# Substitutions in a nanobody against a Eucalyptus S-protein homolog

The target is an S-protein homolog from Eucalyptus grandis, possibly a single domain of it: MVDEPVVSVVSALPKGSQAMQIRCKRDGSTAAVIDQALSAGQGCSWAATEKALYRCEAVWARKFAAWEAFQPSRDAGQARVLWRVTEEGFFLRVNGTGWVRKAVWETE

The starting binder is a nanobody of 116 residues: EVQLVESGGGLVQAGGSLRLFCAASGFTFRRSSLAWLRQAPGKRREWVALIAALDLTAYADSVKDRFTISRDNAKNTVSLQMNSLKPEDTAIYFCARRRRRRADLWGQGTQVTVSS

Here is the predicted structure of the unmutated complex.
Amino acid sequence: MVDEPVVSVVSALPKGSQAMQIRCKRDGSTAAVIDQALSAGQGCSWAATEKALYRCEAVWARKFAAWEAFQPSRDAGQARVLWRVTEEGFFLRVNGTGWVRKAVWETE
Amino acid sequence: EVQLVESGGGLVQAGGSLRLFCAASGFTFRRSSLAWLRQAPGKRREWVALIAALDLTAYADSVKDRFTISRDNAKNTVSLQMNSLKPEDTAIYFCARRRRRRADLWGQGTQVTVSS
Repeated sequence: MVDEPVVSVVSALPKGSQAMQIRCKRDGSTAAVIDQALSAGQGCSWAATEKALYRCEAVWARKFAAWEAFQPSRDAGQARVLWRVTEEGFFLRVNGTGWVRKAVWETE
Repeated sequence: EVQLVESGGGLVQAGGSLRLFCAASGFTFRRSSLAWLRQAPGKRREWVALIAALDLTAYADSVKDRFTISRDNAKNTVSLQMNSLKPEDTAIYFCARRRRRRADLWGQGTQVTVSS
């Protein structure tokens, strides 16, 4: 039973590079559930309300991205929702074994 | 109609400060990513600052720690506080909306001139 899915975001950005700034909010809320820096290899997590949409933004090395880190239609029924952030984009863990890129960094 | 209108430019001595404003209309402001860019005479337009839909900010290295971008969703404005101005900051400053990794709406620009 999944009362509160846990959403996790892990930085897999190059070791020694700038920290990634990340902010996540429940849709419609003014308060962030995540607002912090992540160095390479670090992660963060929060317990999601299963029927709520959560959006995240990240900034790293003059790049930014925004993505839907928890989406009820996609993620309902999952106890864990795991994101891996690389230079190539934002990868969602699927089927326990694979990764699918759902977002990319935007550059100027 | 969909518009961005810049204001607040002017002449200022080096070391001084200016605040630029960008008024937005005709689109959903609170979830938009907004940027300031600038173009000096004879140079390519370069980005200066970004404020993303959830208010994360990013800055060009040349202005980091001197400029601050902010947004007022109640007034549909984005502003750029520019401190410790240098002659190299002289440029026309543009407000832009970013969508799908590109600026898709631009203002007319406001001139900032920094005298030594």

Residues are numbered sequentially along each chain, without an antibody numbering scheme. The site on the target comprises strand residues Q21, I22, R23, K25, R55, C56, E57, A58, V59 and F64, and loop residues A61, R62, V104, E106, T107 and E108.

In the starting complex, the nanobody's CDR2 lies against the strands, CDR3 reaches the target's V104, E106 and T107, and CDR1 meets its D27, just outside the site. From the framework, W47 contacts the target's R62 and E108, and D61 pairs with R62.

All structures and changes in binding described here come from computation, not experiment. Each mutant is built on the current lead, initially the starting nanobody, and compared with it.

## L50M/L54I

The model rates L50M/L54I, two substitutions in CDR2, as less likely to bind. In the lead, L50 rests against the target's F64. L54 nestles among the target's R23, K25, R55, C56 and E57 and makes backbone hydrogen bonds to R23 and E57.

The mutant cannot be placed reliably on the target, so its contacts are unknown. Both replacements remain hydrophobic, which suggests a problem of shape, though either could be responsible. Neither is kept.

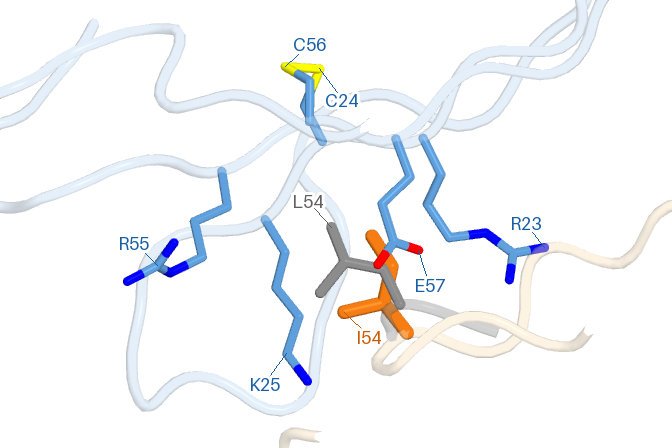
L54I is shown with target residues R23, C24, K25, R55, C56 and E57, with the old side chain gray, the new one orange and the target's residues blue. These views use one predicted model apiece and draw its polar contacts as dashes; only those that persist from model to model count as bonds in the text.

## R98N

R98N, in CDR3, lowers the predicted likelihood of binding. The lead's R98 hydrogen-bonds to the backbone of the target's T107, while the mutant has no dependable docked structure. Asparagine can also donate hydrogen bonds, but it is shorter and uncharged. Reach or positive charge may matter here, since the target's T107 lies between two glutamates. R98 stays.

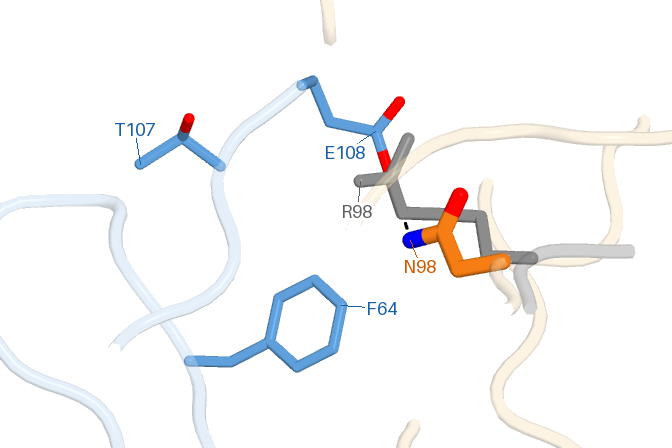
R98N is shown with target residues F64, T107 and E108.

## R31G/L54A

With R31G in CDR1 and L54A in CDR2, the nanobody is less likely to bind, by the model. R31 forms a salt bridge with the target's D27, although it also sits near the like charge of R55. Glycine removes both the attraction and the repulsion, and alanine removes most of the side chain that L54 lays against the strands.

The mutant's position is uncertain. Lost packing is a plausible cause, but the two effects cannot be separated, and the lead is unchanged.

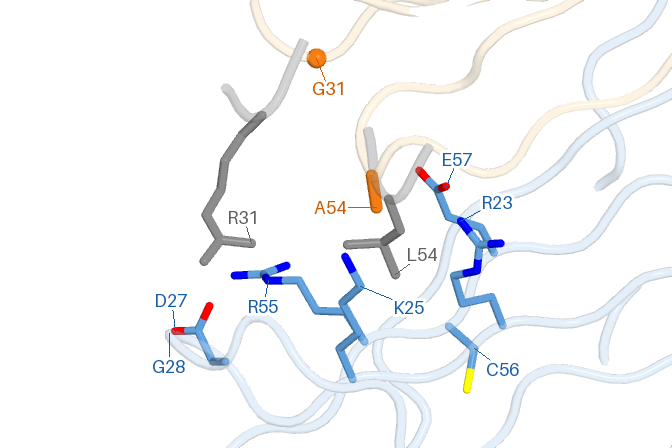
L54A and R31G are shown with target residues R23, K25, D27, G28, R55, C56 and E57.

## L50Y/L54I/D55S/R101V

Binding is predicted to be less likely for L50Y/L54I/D55S/R101V. Besides revisiting positions 50 and 54, this mutant changes D55 in CDR2, which makes a backbone hydrogen bond to the target's R23, and R101 in CDR3, which lies against its V104 and E106.

No trustworthy complex emerges to show which change matters. L54I recurs from the first mutant, making it a suspect, but again it has company. The whole set is dropped.

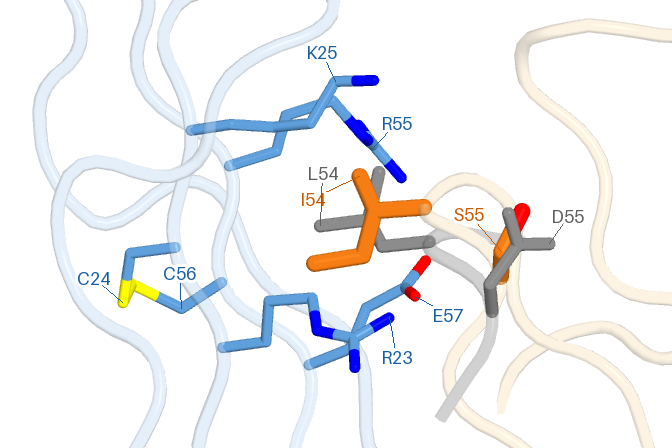
L54I and D55S are shown with target residues R23, C24, K25, R55, C56 and E57.

## D55N

D55N leaves the nanobody about as likely to bind in the model. N55 keeps the backbone hydrogen bond to the target's R23, while neighboring L54 loses contact with the target's R55. A backbone bond can survive a change of side chain, and the negative charge at this binder position seems to add little. With no gain, the lead keeps D55.

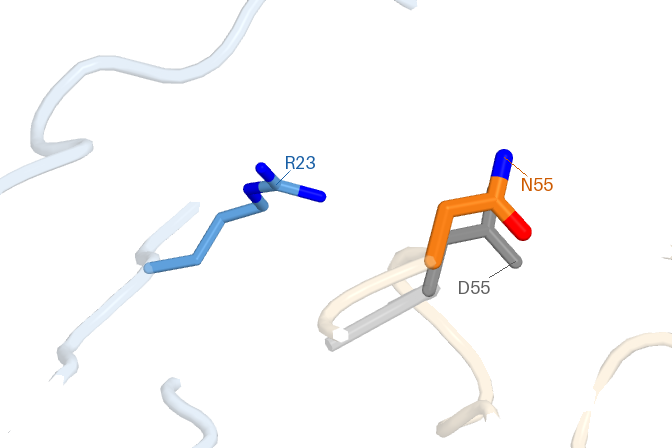
D55N is shown with target residue R23.

## S33R/L56E

The pair S33R/L56E makes binding less likely, according to the model. S33 in CDR1 only grazes the target's F64, whereas L56 in CDR2 covers its Q21, E57, A58 and V59.

The mutant finds no convincing placement. Glutamate would put a negative charge against nonpolar side chains and near the target's E57, and arginine may be too large for position 33. Either could explain the result, and neither is carried forward.

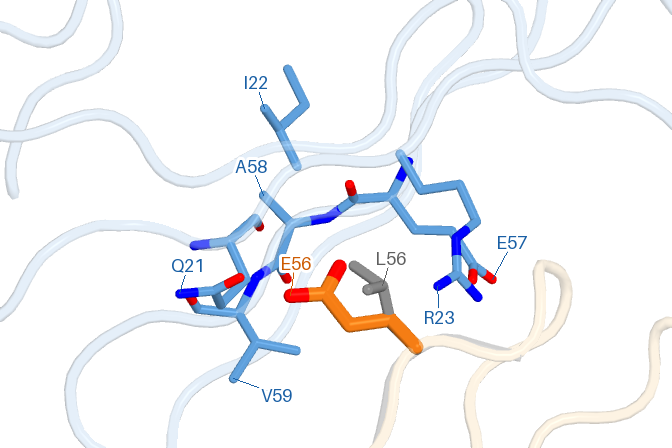
L56E is shown with target residues Q21, I22, R23, E57, A58 and V59, with the mutant laid onto the earlier design's pose.

## L54I

On its own, L54I is predicted to be less likely to bind. The leucine's packing and backbone hydrogen bonds give way to an unreliable complex.

Leucine and isoleucine have the same formula, but isoleucine branches at the beta carbon, right beside the backbone. That branch may hinder the close approach to the target's R23 and E57. This substitution could account for the earlier losses that included it, although that does not clear its partners. L54 stays.

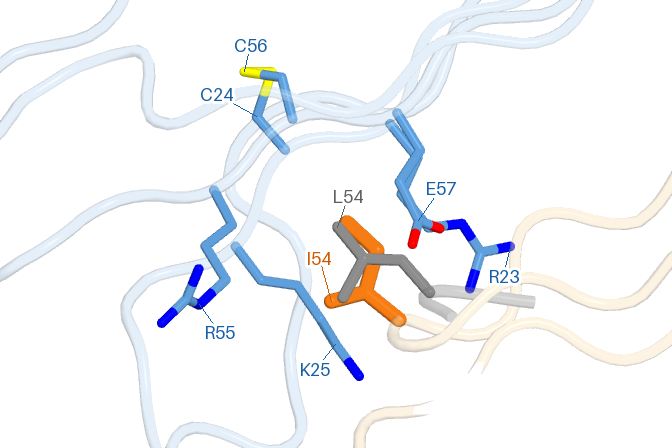
L54I is shown with target residues R23, C24, K25, R55, C56 and E57.

## L54F

L54F is more likely to bind, by the model, and becomes the current lead. F54 keeps the backbone hydrogen bonds to the target's R23 and E57 and touches the same residues as leucine did. Like leucine, it has no beta branch, and its broad ring may better cover the aliphatic stems of the target's R23, K25 and R55.

Other contacts shift too. The binder's R98 trades its hydrogen bond to T107 for a salt bridge with E106, its R31 no longer sits close to the target's R55, and its D55 loses the bond to R23. The gain may therefore be partly indirect.

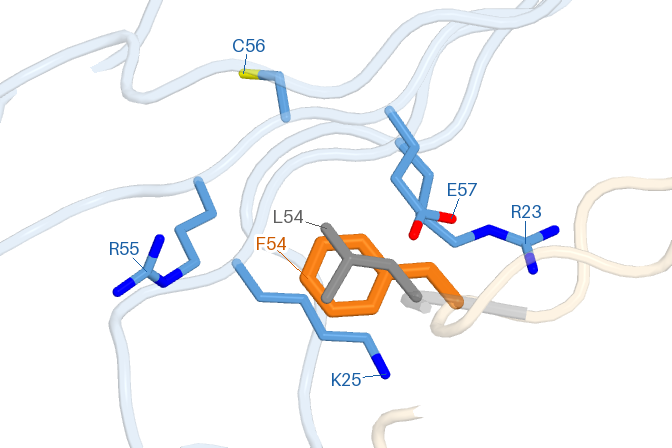
L54F is shown with target residues R23, K25, R55, C56 and E57.

## S33F/A52V/F54I/D55Y

The model finds S33F/A52V/F54I/D55Y far less likely to bind. In the lead, A52 in CDR2 contacts the target's F64, S33 brushes the same ring, and D55 only skims R23 and E57.

The mutant enlarges all three and replaces the well-seated F54 with isoleucine, and it cannot be docked with confidence. Isoleucine has already fared poorly at 54, and crowding may add to the loss. The set is discarded.

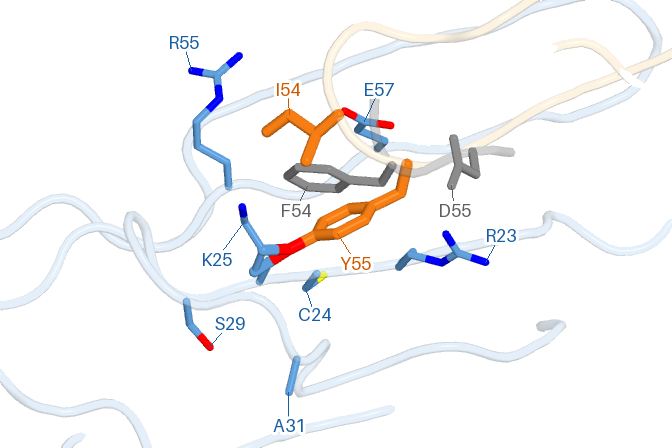
F54I and D55Y are shown with target residues R23, C24, K25, S29, A31, R55 and E57.

## R101H

Predicted binding is essentially unchanged by R101H in CDR3. Arginine lies against the target's V104 and E106. Histidine gives up V104 but stays against E106 and adds a hydrogen bond to it. The exchange appears roughly even, suggesting that this position tolerates another polar partner for the glutamate. The lead retains R101.

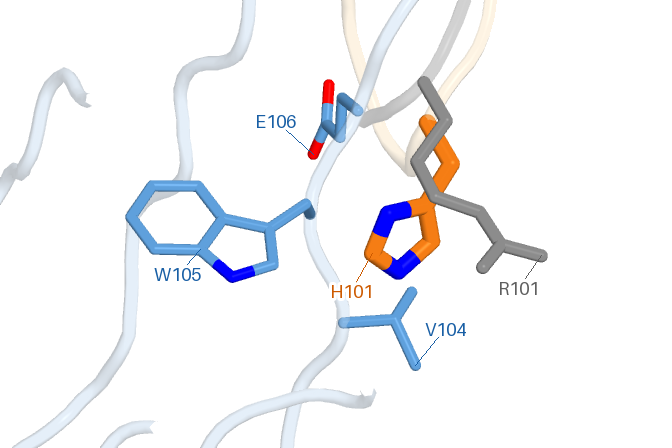
R101H is shown with target residues V104, W105 and E106.

## A52Y

A52Y reduces the modelled likelihood of binding. The alanine's methyl group touches the target's F64, and with tyrosine the binding position becomes uncertain. Two aromatic rings can pair well, but only when space and angle allow. The rigid tyrosine probably does not fit here, and it is not kept.

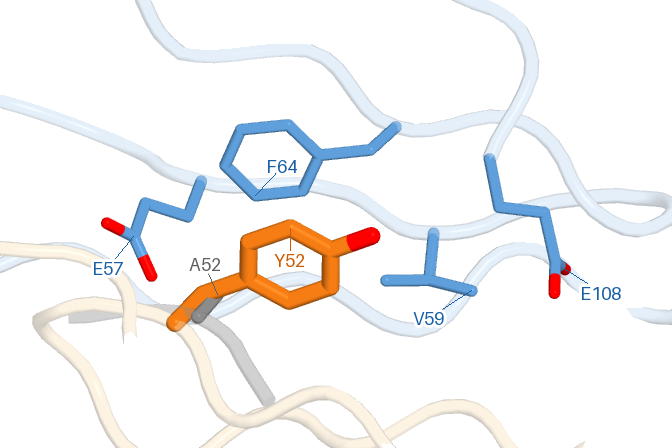
A52Y is shown with target residues E57, V59, F64 and E108.

## R31K/S33D

For R31K/S33D, both in CDR1, the model makes binding far less likely. In the current lead, R31 has only glancing contact with the target's D27 and G28, as S33 does with F64.

The mutant yields no reliable complex, and such light contacts do not explain so large a drop. Lysine preserves the charge at 31, so suspicion falls on the new acid near the target's F64, but that change is not isolated. Both are dropped.

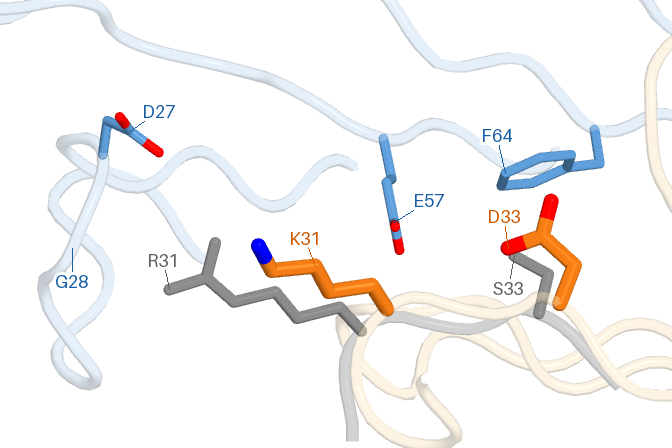
S33D and R31K are shown with target residues D27, G28, E57 and F64.

## A52L

A52L is far more likely to bind, by the model, and takes over as the current lead. Alanine reaches only the target's F64, while leucine spans both F64 and E57. The binder's R98 also settles against F64, and the gain comes despite R31 returning to the vicinity of the target's like-charged R55.

Together with A52Y, this suggests a space of limited size: alanine underfills it, tyrosine is too large or rigid, and leucine fits. Valine appeared only alongside other substitutions, so it cannot be judged.

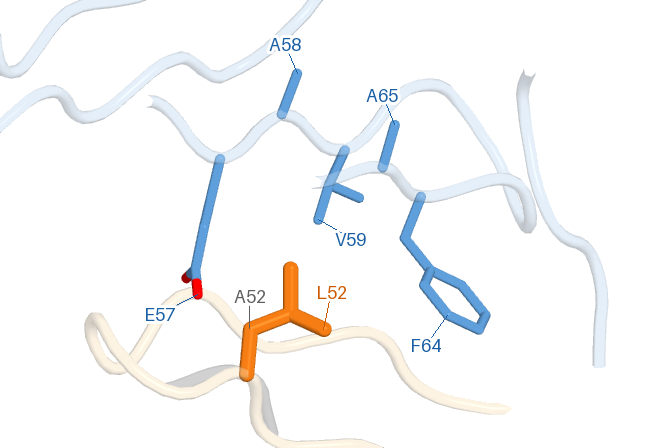
A52L is shown with target residues E57, A58, V59, F64 and A65.

## A58V/A103K

Adding A58V/A103K raises the predicted likelihood of binding, and both substitutions enter the lead. The binder's A58, in CDR2, hardly reaches the target's V59, but V58 fits against V59, R62 and F64. Position 103, in CDR3, makes no lasting contact as either alanine or lysine. Meanwhile, the binder's R98 loses its packing against F64, and R101 its packing against E106.

The added nonpolar contact makes valine the more obvious explanation, but lysine adds positive charge to a loop facing glutamates, and neither is tested alone.

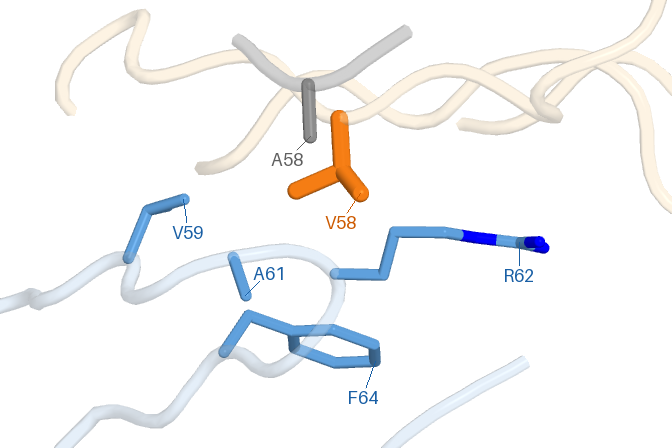
A58V is shown with target residues V59, A61, R62 and F64.

## L56V

With L56V in CDR2, the nanobody becomes far less likely to bind in the model. L56 now stretches across the target's Q21, R23, E57, A58 and V59. Valine still touches E57 and V59 but loses the rest. It is hydrophobic too, yet apparently too short to bridge the two strands, so the lead keeps L56.

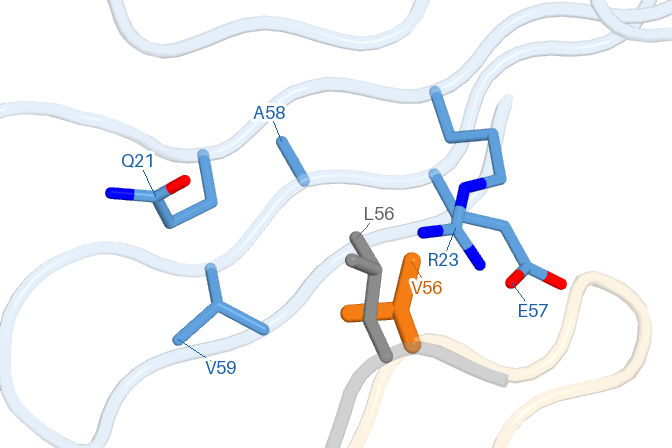
L56V is shown with target residues Q21, R23, E57, A58 and V59.

## F29L/R30G/R31N/A53V

F29L/R30G/R31N/A53V is predicted to be more likely to bind, and all four substitutions are kept. CDR1 positions 29 and 30 have no steady contact with the target before or after. N31 has none either, giving up both the salt bridge with the target's D27 and the unfavorable proximity to its R55. In CDR2, V53 preserves alanine's backbone hydrogen bond to E57.

In CDR3, R98 returns to the target's F64, and R101 regains its packing against E106 and forms a salt bridge with it. Relief of repulsion and a better-seated CDR3 may both help, but no single substitution can take the credit.

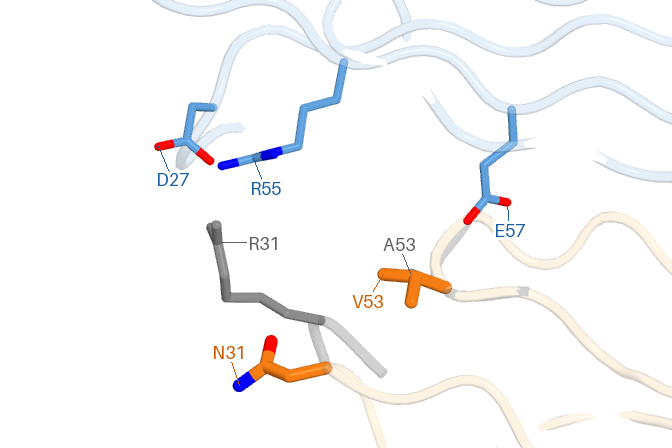
A53V and R31N are shown with target residues D27, R55 and E57.

## The final design

This last lead is the best design overall. It carries F29L/R30G/R31N/A52L/A53V/L54F/A58V/A103K and, by the model, is far more likely to bind than the starting nanobody, with a confidently predicted interface.

Its sequence is: EVQLVESGGGLVQAGGSLRLFCAASGFTLGNSSLAWLRQAPGKRREWVALILVFDLTVYADSVKDRFTISRDNAKNTVSLQMNSLKPEDTAIYFCARRRRRRKDLWGQGTQVTVSS

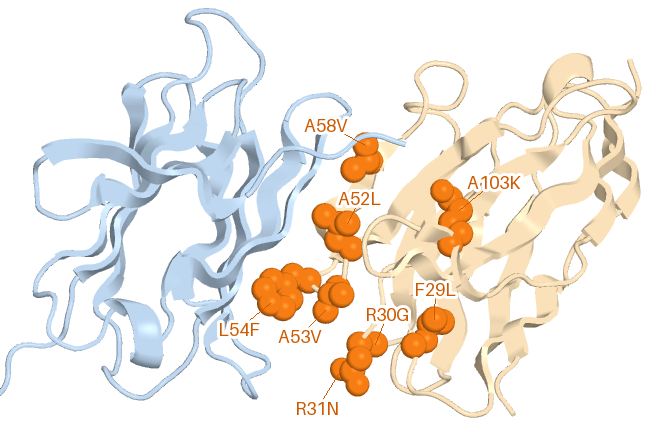
The whole final complex is shown with the target pale blue, the binder pale orange and the side chains that differ from the start as orange spheres.

## What this target wants from a binder

The predictions favor a hydrophobic CDR2 that fits closely against the target's strands. Binder position 54 does best with phenylalanine, lying among the target's R23, K25, R55, C56 and E57, while positions 53 and 54 supply backbone hydrogen bonds. Leucine suits position 52, against the target's E57 and F64, and position 56, where its length reaches from Q21 to V59. The binder's L50 and V58 complete the nonpolar cover around F64.

At the target's acidic loop, the predictions favor basic or hydrogen-bonding partners. In the final complex, the binder's R98 lies against F64 and forms salt bridges with E106 and E108. R101 pairs with E106, though histidine did about as well on an earlier lead. K103 now pairs with E108, which framework W47 also contacts. The CDR1 salt bridge to the target's D27 appears dispensable, as does the charge on the binder's D55.

The predictions argue against isoleucine at 54, valine at 56, tyrosine at 52 and asparagine at 98. Large or charged residues at 33, methionine or tyrosine at 50, alanine at 54 and glutamate at 56 also call for caution, although they appear only in combinations. Hydrophobicity alone is not enough in these models: the length and branching of each side chain need to match its place on the target.